# Reading a nanobody interface on a DUF427 protein

The surface covered by this nanobody was a patchwork of helix, strands and loops on a DUF427 domain-containing protein from Pseudomonadota. It offered aromatic and proline rings, scattered charges and exposed backbone. All structures and outcomes here are computed predictions, and none was tested in the laboratory.

Target sequence: MSKSPGHQQWPEHKVQEQHLDQRVQVEINDEVVTESNDVIKVDEDHCPSRYYFPRSDVRMDKLEQSPATTKCPFKGAAHYYHLNLGDKKFEDAVWTYEEPYEEHRELKDRLAFYDDKFPDIHIELGYQE

Starting nanobody: QVQLVESGGGLVQAGGSLRLSCAASGSISSFHTLGWYRQAPGKQRELVAVIFYEIYRDYADSVEGRSTISSDNAKNTVYLQLSSLKPEDTAVYYCNANRHEHYFTVGGDGYWGQGTQVTVSS

Here is the predicted structure of the unmutated complex.
Amino acid sequence: MSKSPGHQQWPEHKVQEQHLDQRVQVEINDEVVTESNDVIKVDEDHCPSRYYFPRSDVRMDKLEQSPATTKCPFKGAAHYYHLNLGDKKFEDAVWTYEEPYEEHRELKDRLAFYDDKFPDIHIELGYQE
Amino acid sequence: QVQLVESGGGLVQAGGSLRLSCAASGSISSFHTLGWYRQAPGKQRELVAVIFYEIYRDYADSVEGRSTISSDNAKNTVYLQLSSLKPEDTAVYYCNANRHEHYFTVGGDGYWGQGTQVTVSS
Repeated sequence: MSKSPGHQQWPEHKVQEQHLDQRVQVEINDEVVTESNDVIKVDEDHCPSRYYFPRSDVRMDKLEQSPATTKCPFKGAAHYYHLNLGDKKFEDAVWTYEEPYEEHRELKDRLAFYDDKFPDIHIELGYQE
Repeated sequence: QVQLVESGGGLVQAGGSLRLSCAASGSISSFHTLGWYRQAPGKQRELVAVIFYEIYRDYADSVEGRSTISSDNAKNTVYLQLSSLKPEDTAVYYCNANRHEHYFTVGGDGYWGQGTQVTVSS
């Protein structure tokens, strides 16, 4: 039985985590702002794939805390950051779960980028040999 | 491009009931999140109830057990039934529709209505 409230009401909904063996980078307007070999890919039913980066691989100096919060019934409460690059500001473009539900504890404090809302944000996966 | 229009607010005595309606100008089945929020004077807008992917329902603790959210896709309408109303339920109630796999508890984007006033007298 799932520990999340979402899975209690909707046990068929799938949320799968995969630690990637490949390099993943985030580019914004041809500038690489994040690059990591320690990325968790999340595939959730009816959602685009999301890539969760450890904070140590993200340019945290470009992030500004936002008062916005959301809830995912499967992963927990998310907190948001604005992303500032030069004179551009991408509001609420980055989120994190500080206290994810137990079944998704590996996502704790990792950062995800809102690339489907902001077309300037591109996530690129490295080749697998 | 969806417009949301709330109705059903008004003045009601404590212990009473109201049914709020949110009429959408287009299909509500294309949204991941359909919800009701409220904002009391001097406070931030907060979640009251949400339908997530037509299946999952969540309610704020303050209305748990005395509220029901529902939808009618054929009429493109979302409803909030409130009962056992208290003076602290006095607020402007807003309807929201969103395509994100998260639903906002504080702040938020997506499509918002203009709101309907609910006033609960003691």

Residues are numbered sequentially along each chain, without an antibody numbering scheme. At the start, the binder's CDR2 loop lay against target W10, H46 and P73, while CDR3 paired with the target strand at T69 and K71. Each mutant was built on the baseline, meaning the best design up to that point.

## I55R and V106A

Given I55R and V106A, the mutant was expected to bind about as well as the baseline. In CDR2, arginine kept isoleucine's packing on target W10, adding a salt bridge to E12 and a hydrogen bond to the Q9 backbone. In CDR3, alanine preserved valine's backbone pairing with target T69. The added contacts brought no net benefit, and neither change was kept.

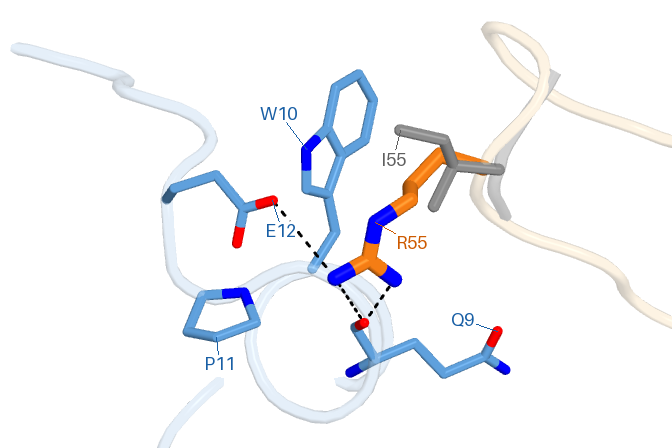
I55R beside target Q9, W10 and E12, with the old side chain gray, the new one orange and target residues blue. Throughout, dashed lines are the polar contacts of just the one model drawn; a bond that most other predictions lack is treated as absent in the text.

## H100G and Y103F

Bearing H100G and Y103F in CDR3, the binder was predicted to bind more strongly. Glycine gave up histidine's contacts with target W95 and Y114, and binder H102 now reached Y114. Phenylalanine, like tyrosine, paired with the target K71 backbone and packed on K71 and P73. Glycine may have let the loop settle better, but the credit could not be divided. This became the baseline.

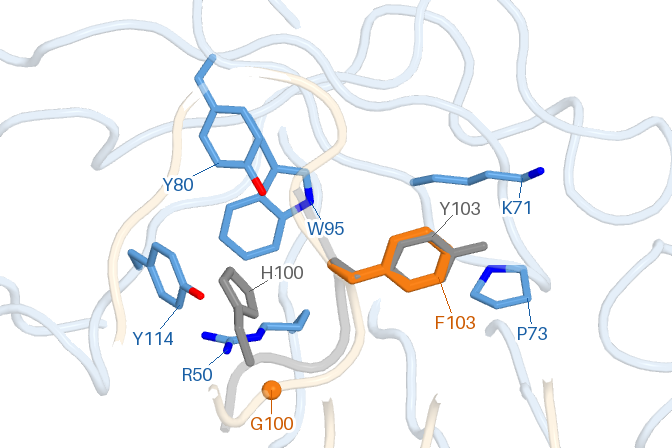
Y103F and H100G with target K71, P73, W95 and Y114.

## R57I and D109L

R57I and D109L likely made the nanobody a looser binder. In CDR2, position 57 lost its backbone hydrogen bond to target Q9. In CDR3, leucine could not replace aspartate's salt bridge to target K117. Neither hydrophobic replacement found a steady partner, and both were dropped.

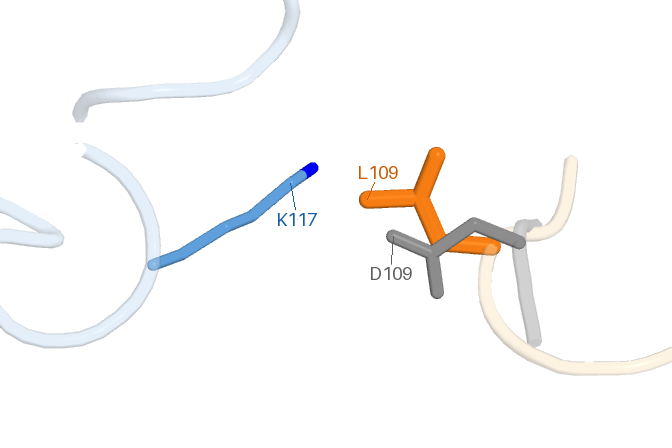
D109L near target K117.

## F52K and Y53P

As I read the prediction, F52K with Y53P was a large loss for binding. These CDR2 rings had rested on target P73 (F52) and on target W10 and H46 (Y53). The binder shifted to a different pose, in which lysine formed a salt bridge with target D116 but sat near the like-charged R50, and proline held no steady contact. The rings had probably helped seat the loop. The baseline stood.

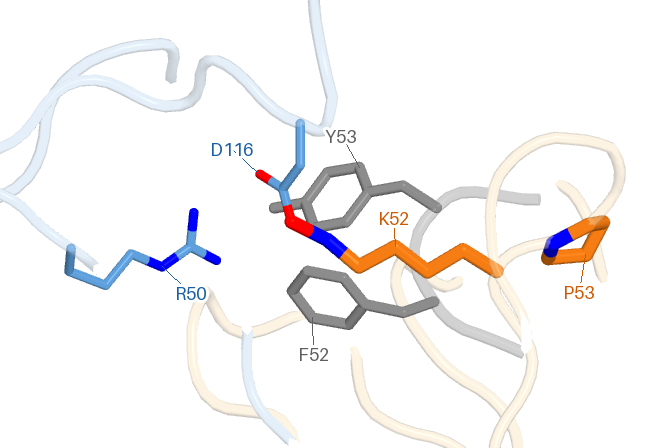
F52K and Y53P near target R50 and D116, with the old binder laid onto the new pose.

## F103W and F104H

With F103W and F104H, the mutant was expected to fall short of the baseline. Tryptophan still engaged target K71 and P73, and histidine lay on target T70 as phenylalanine had. Further along CDR3, however, binder T105 and V106 lost hydrogen bonds to the target T69 backbone, suggesting that the new rings disturbed the strand pairing. Both were discarded.

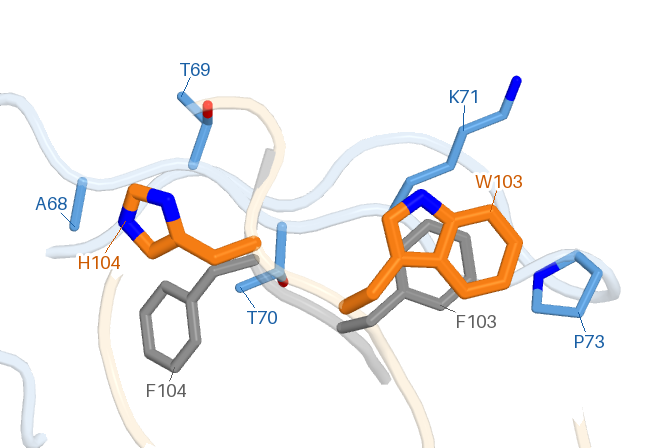
F103W and F104H along target T69, T70, K71 and P73.

## H32Y and R57H

Carrying H32Y and R57H, the binder bound less strongly in the model. In CDR1, tyrosine reached target P48, where histidine had made no steady contact, and position 57 kept its backbone bond to target Q9. Meanwhile, binder Y56 left target P5 and binder H102 left target Y114. Those losses may have outweighed the new packing, and the pair was set aside.

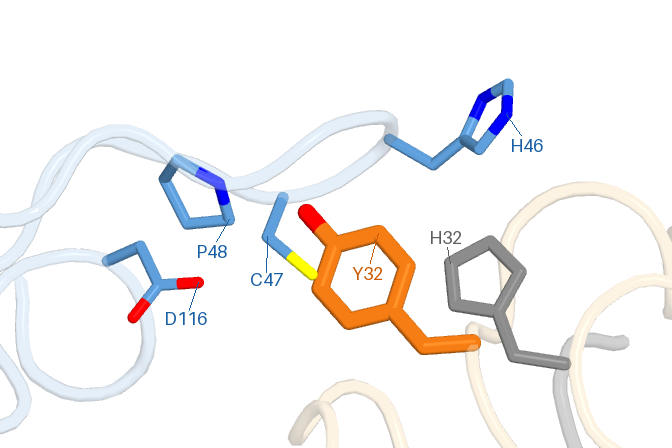
H32Y near target H46, C47 and P48.

## Y53R and F104Q

Y53R and F104Q were predicted to make a much looser binder. Arginine retained tyrosine's contacts with target W10 and H46 and added a hydrogen bond to the D45 backbone. Glutamine only grazed target T70, where phenylalanine had packed. Either site may have needed a broad aromatic face, so the setback could not be assigned to one change. Neither was retained.

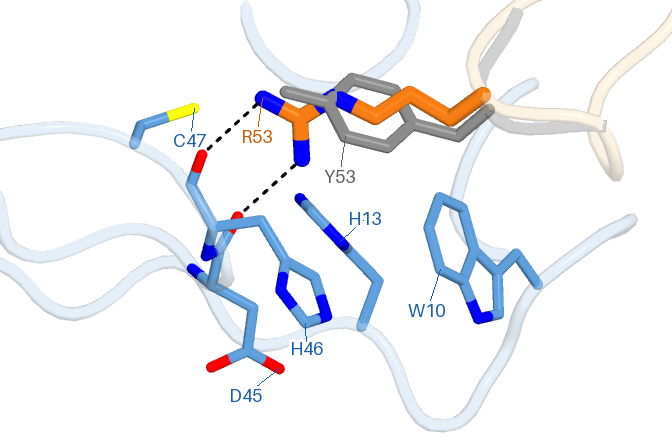
Y53R among target W10, D45 and H46.

## T105V and D109Q

I read T105V with D109Q as a predicted loss for binding. Valine kept the backbone pairing with target T69 and packed on T70, but lacked threonine's hydroxyl for a further bond to the T69 backbone. Neutral glutamine merely brushed target K117, forfeiting aspartate's salt bridge. Both polar interactions plausibly mattered, and the baseline remained.

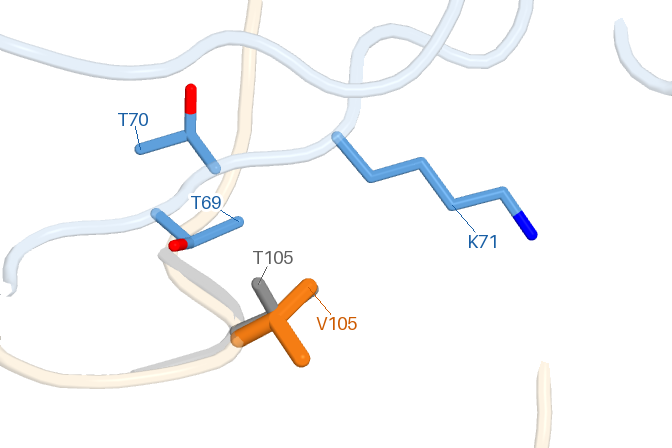
T105V beside target T69, T70 and K71.

## I55R and F103Y

Given I55R and F103Y, the mutant was expected to surpass the baseline. Arginine packed on target W10 as isoleucine had, and the restored tyrosine kept phenylalanine's contacts with target K71 and P73. The contacts did not explain the gain. I55R had earlier appeared in a neutral pair, and the reverse change at 103 in an improved one, so context may have mattered. Both changes were carried forward.

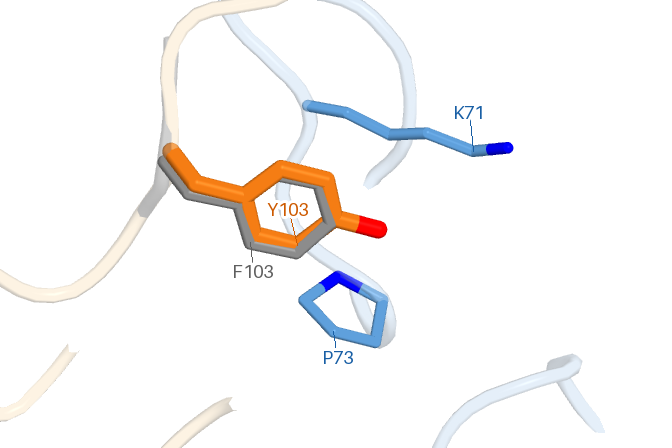
F103Y against target K71 and P73.

## R99S and H102S

With R99S and H102S in CDR3, the binder was modelled as binding more strongly. Position 99 had no steady target contact before or after. At 102, serine gave up histidine's packing on target T70 and W95 and its hydrogen bond to Y80, but stayed against C72 and hydrogen-bonded to T70. A small polar group may have fitted better here, although R99S could have helped indirectly. This became the baseline.

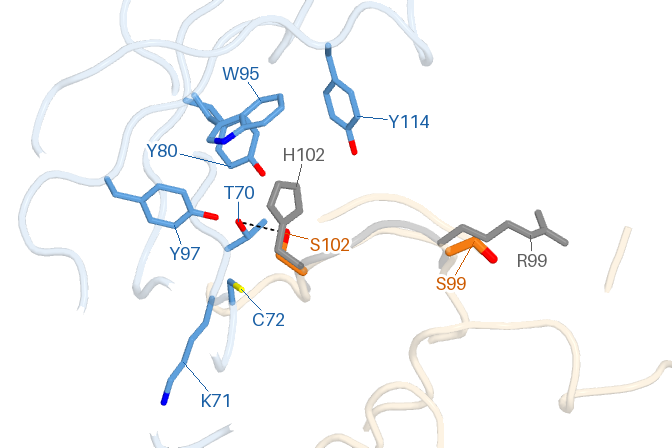
H102S and R99S with target T70, C72, Y80 and W95.

## Y53L and G110D

Y53L and G110D likely made a far looser binder. Leucine touched target C47 in place of W10 and H46. In CDR3, aspartate gained a salt bridge to target K117 that glycine had lacked, but binder D109 now lay near the like-charged target E91. Lost aromatic packing and charge repulsion were both plausible causes. The changes were dropped.

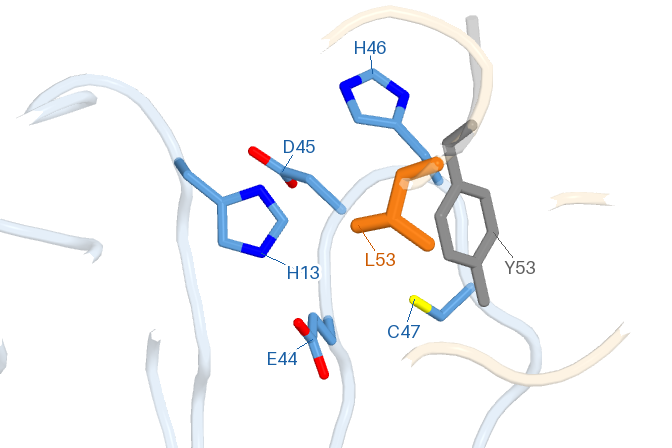
Y53L near target H46 and C47, with the old binder laid onto the new pose.

## G100H and F104A

To my eye, the model made G100H with F104A a loss for binding. Histidine recovered the packing on target W95 and Y114 that glycine lacked, while alanine was too short to cover target T70 as phenylalanine had. This fitted a preference for glycine at 100, phenylalanine at 104, or both. The baseline was unchanged.

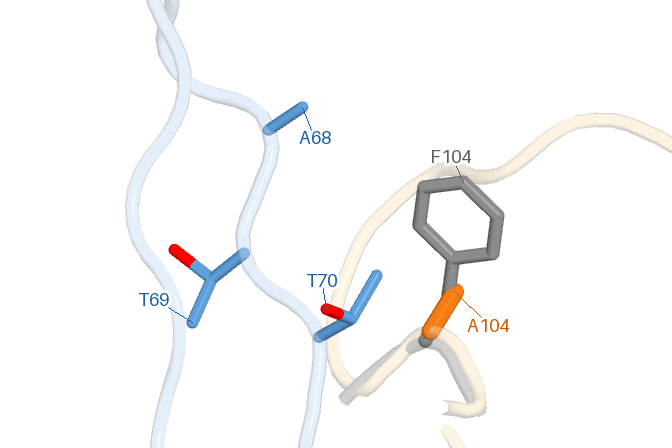
F104A beside target A68, T69 and T70.

## E101L and T105S

Given E101L and T105S in CDR3, the mutant was expected to fall far short of the baseline. Leucine still packed on target C47 and escaped glutamate's closeness to the acidic D116, but lost the salt bridge to R50. Serine hydrogen-bonded to target T69 without threonine's backbone pairing or its packing on K71. Binder S102 also lost its contacts, suggesting a wider loosening of the loop. Neither change was kept.

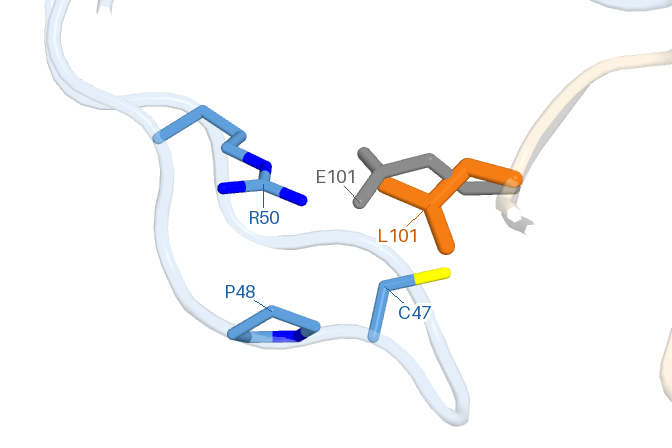
E101L near target C47, P48 and R50.

## S102A and Y103D

Bearing S102A and Y103D, the binder was predicted to bind far less strongly. Alanine removed the hydroxyl that had bonded to target T70, and aspartate put a small charged group where a ring had covered target K71 and P73. No reliable pose emerged, so the new contacts could not be read. The pair was discarded.

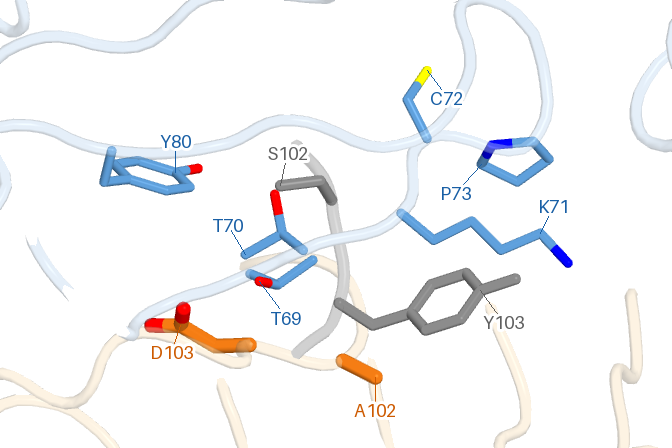
Y103D and S102A near target T70, K71, C72 and P73, with the variant laid onto the earlier design's pose.

## Y56E and D58K

Y56E and D58K in CDR2 likely left a much looser binder. Tyrosine had spanned target P5, G6, Q9 and P73, and aspartate had formed a salt bridge with target K71. In an altered pose, glutamate only skimmed target H46 and lysine lay on W10. Removing the ring and reversing the charge probably unseated the loop. The baseline stayed.

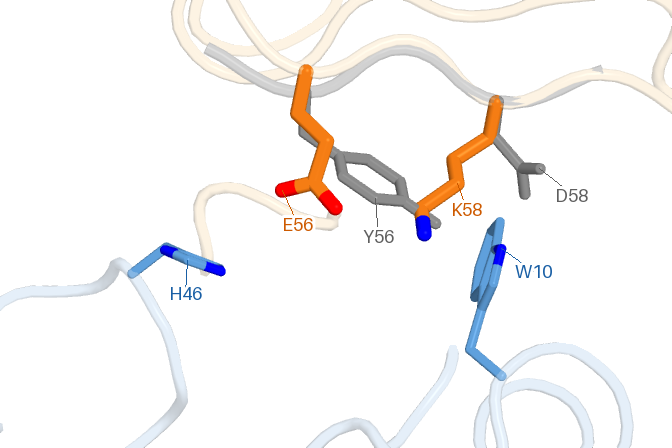
Y56E and D58K near target W10 and H46, with the old binder laid onto the new pose.

## E101P and G108A

As I see it, E101P with G108A was a large predicted loss for binding. Proline barely reached target C47 and R50, giving up glutamate's packing and salt bridge, and may also have constrained CDR3. Position 108 had no steady target contact as glycine or alanine. As with E101L, losing the charge opposite target R50 was a likely contributor. Neither change was adopted.

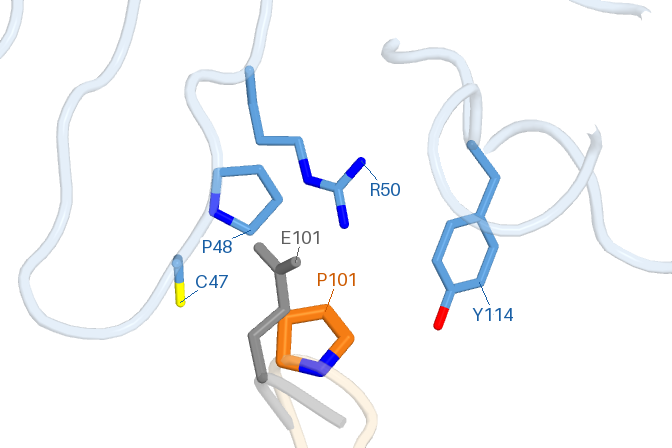
E101P near target C47, R50 and Y114.

## The resulting design

The best design overall carried I55R, R99S, H100G and H102S, with position 103 back at tyrosine. It was predicted to bind far better than the starting nanobody, through a confidently modelled interface in which binder R55 also formed a salt bridge with target E12.

Final nanobody: QVQLVESGGGLVQAGGSLRLSCAASGSISSFHTLGWYRQAPGKQRELVAVIFYERYRDYADSVEGRSTISSDNAKNTVYLQLSSLKPEDTAVYYCNANSGESYFTVGGDGYWGQGTQVTVSS

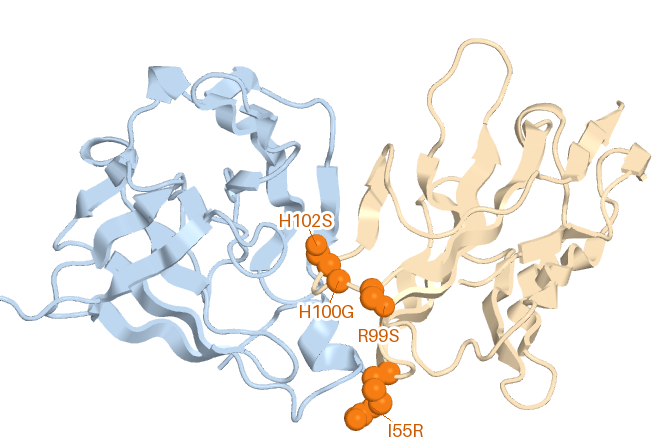
The whole final complex, with the target pale blue, the binder pale orange and side chains that differ from the start as orange spheres.

## What this target wants from a binder

Because changes came in pairs, these preferences are inferences. In CDR2, the predictions favored aromatic rings: F52 on target P73, Y53 on target W10 and H46, and Y56 across the target helix at P5, G6 and Q9. Arginine suited position 55, beside target W10 and E12.

In CDR3, they favored backbone pairing with target T69 and K71, supported by tyrosine or phenylalanine at 103, phenylalanine at 104 and threonine at 105. Small residues at 99, 100 and 102 did well, with serine at 102 offering a hydroxyl to target T70. Acidic binder residues D58, E101 and D109 matched target K71, R50 and K117, respectively.

The predictions argued against removing those charges, replacing the rings with non-aromatic side chains, or disturbing the strand pairing. An extra contact was no guarantee of better predicted binding.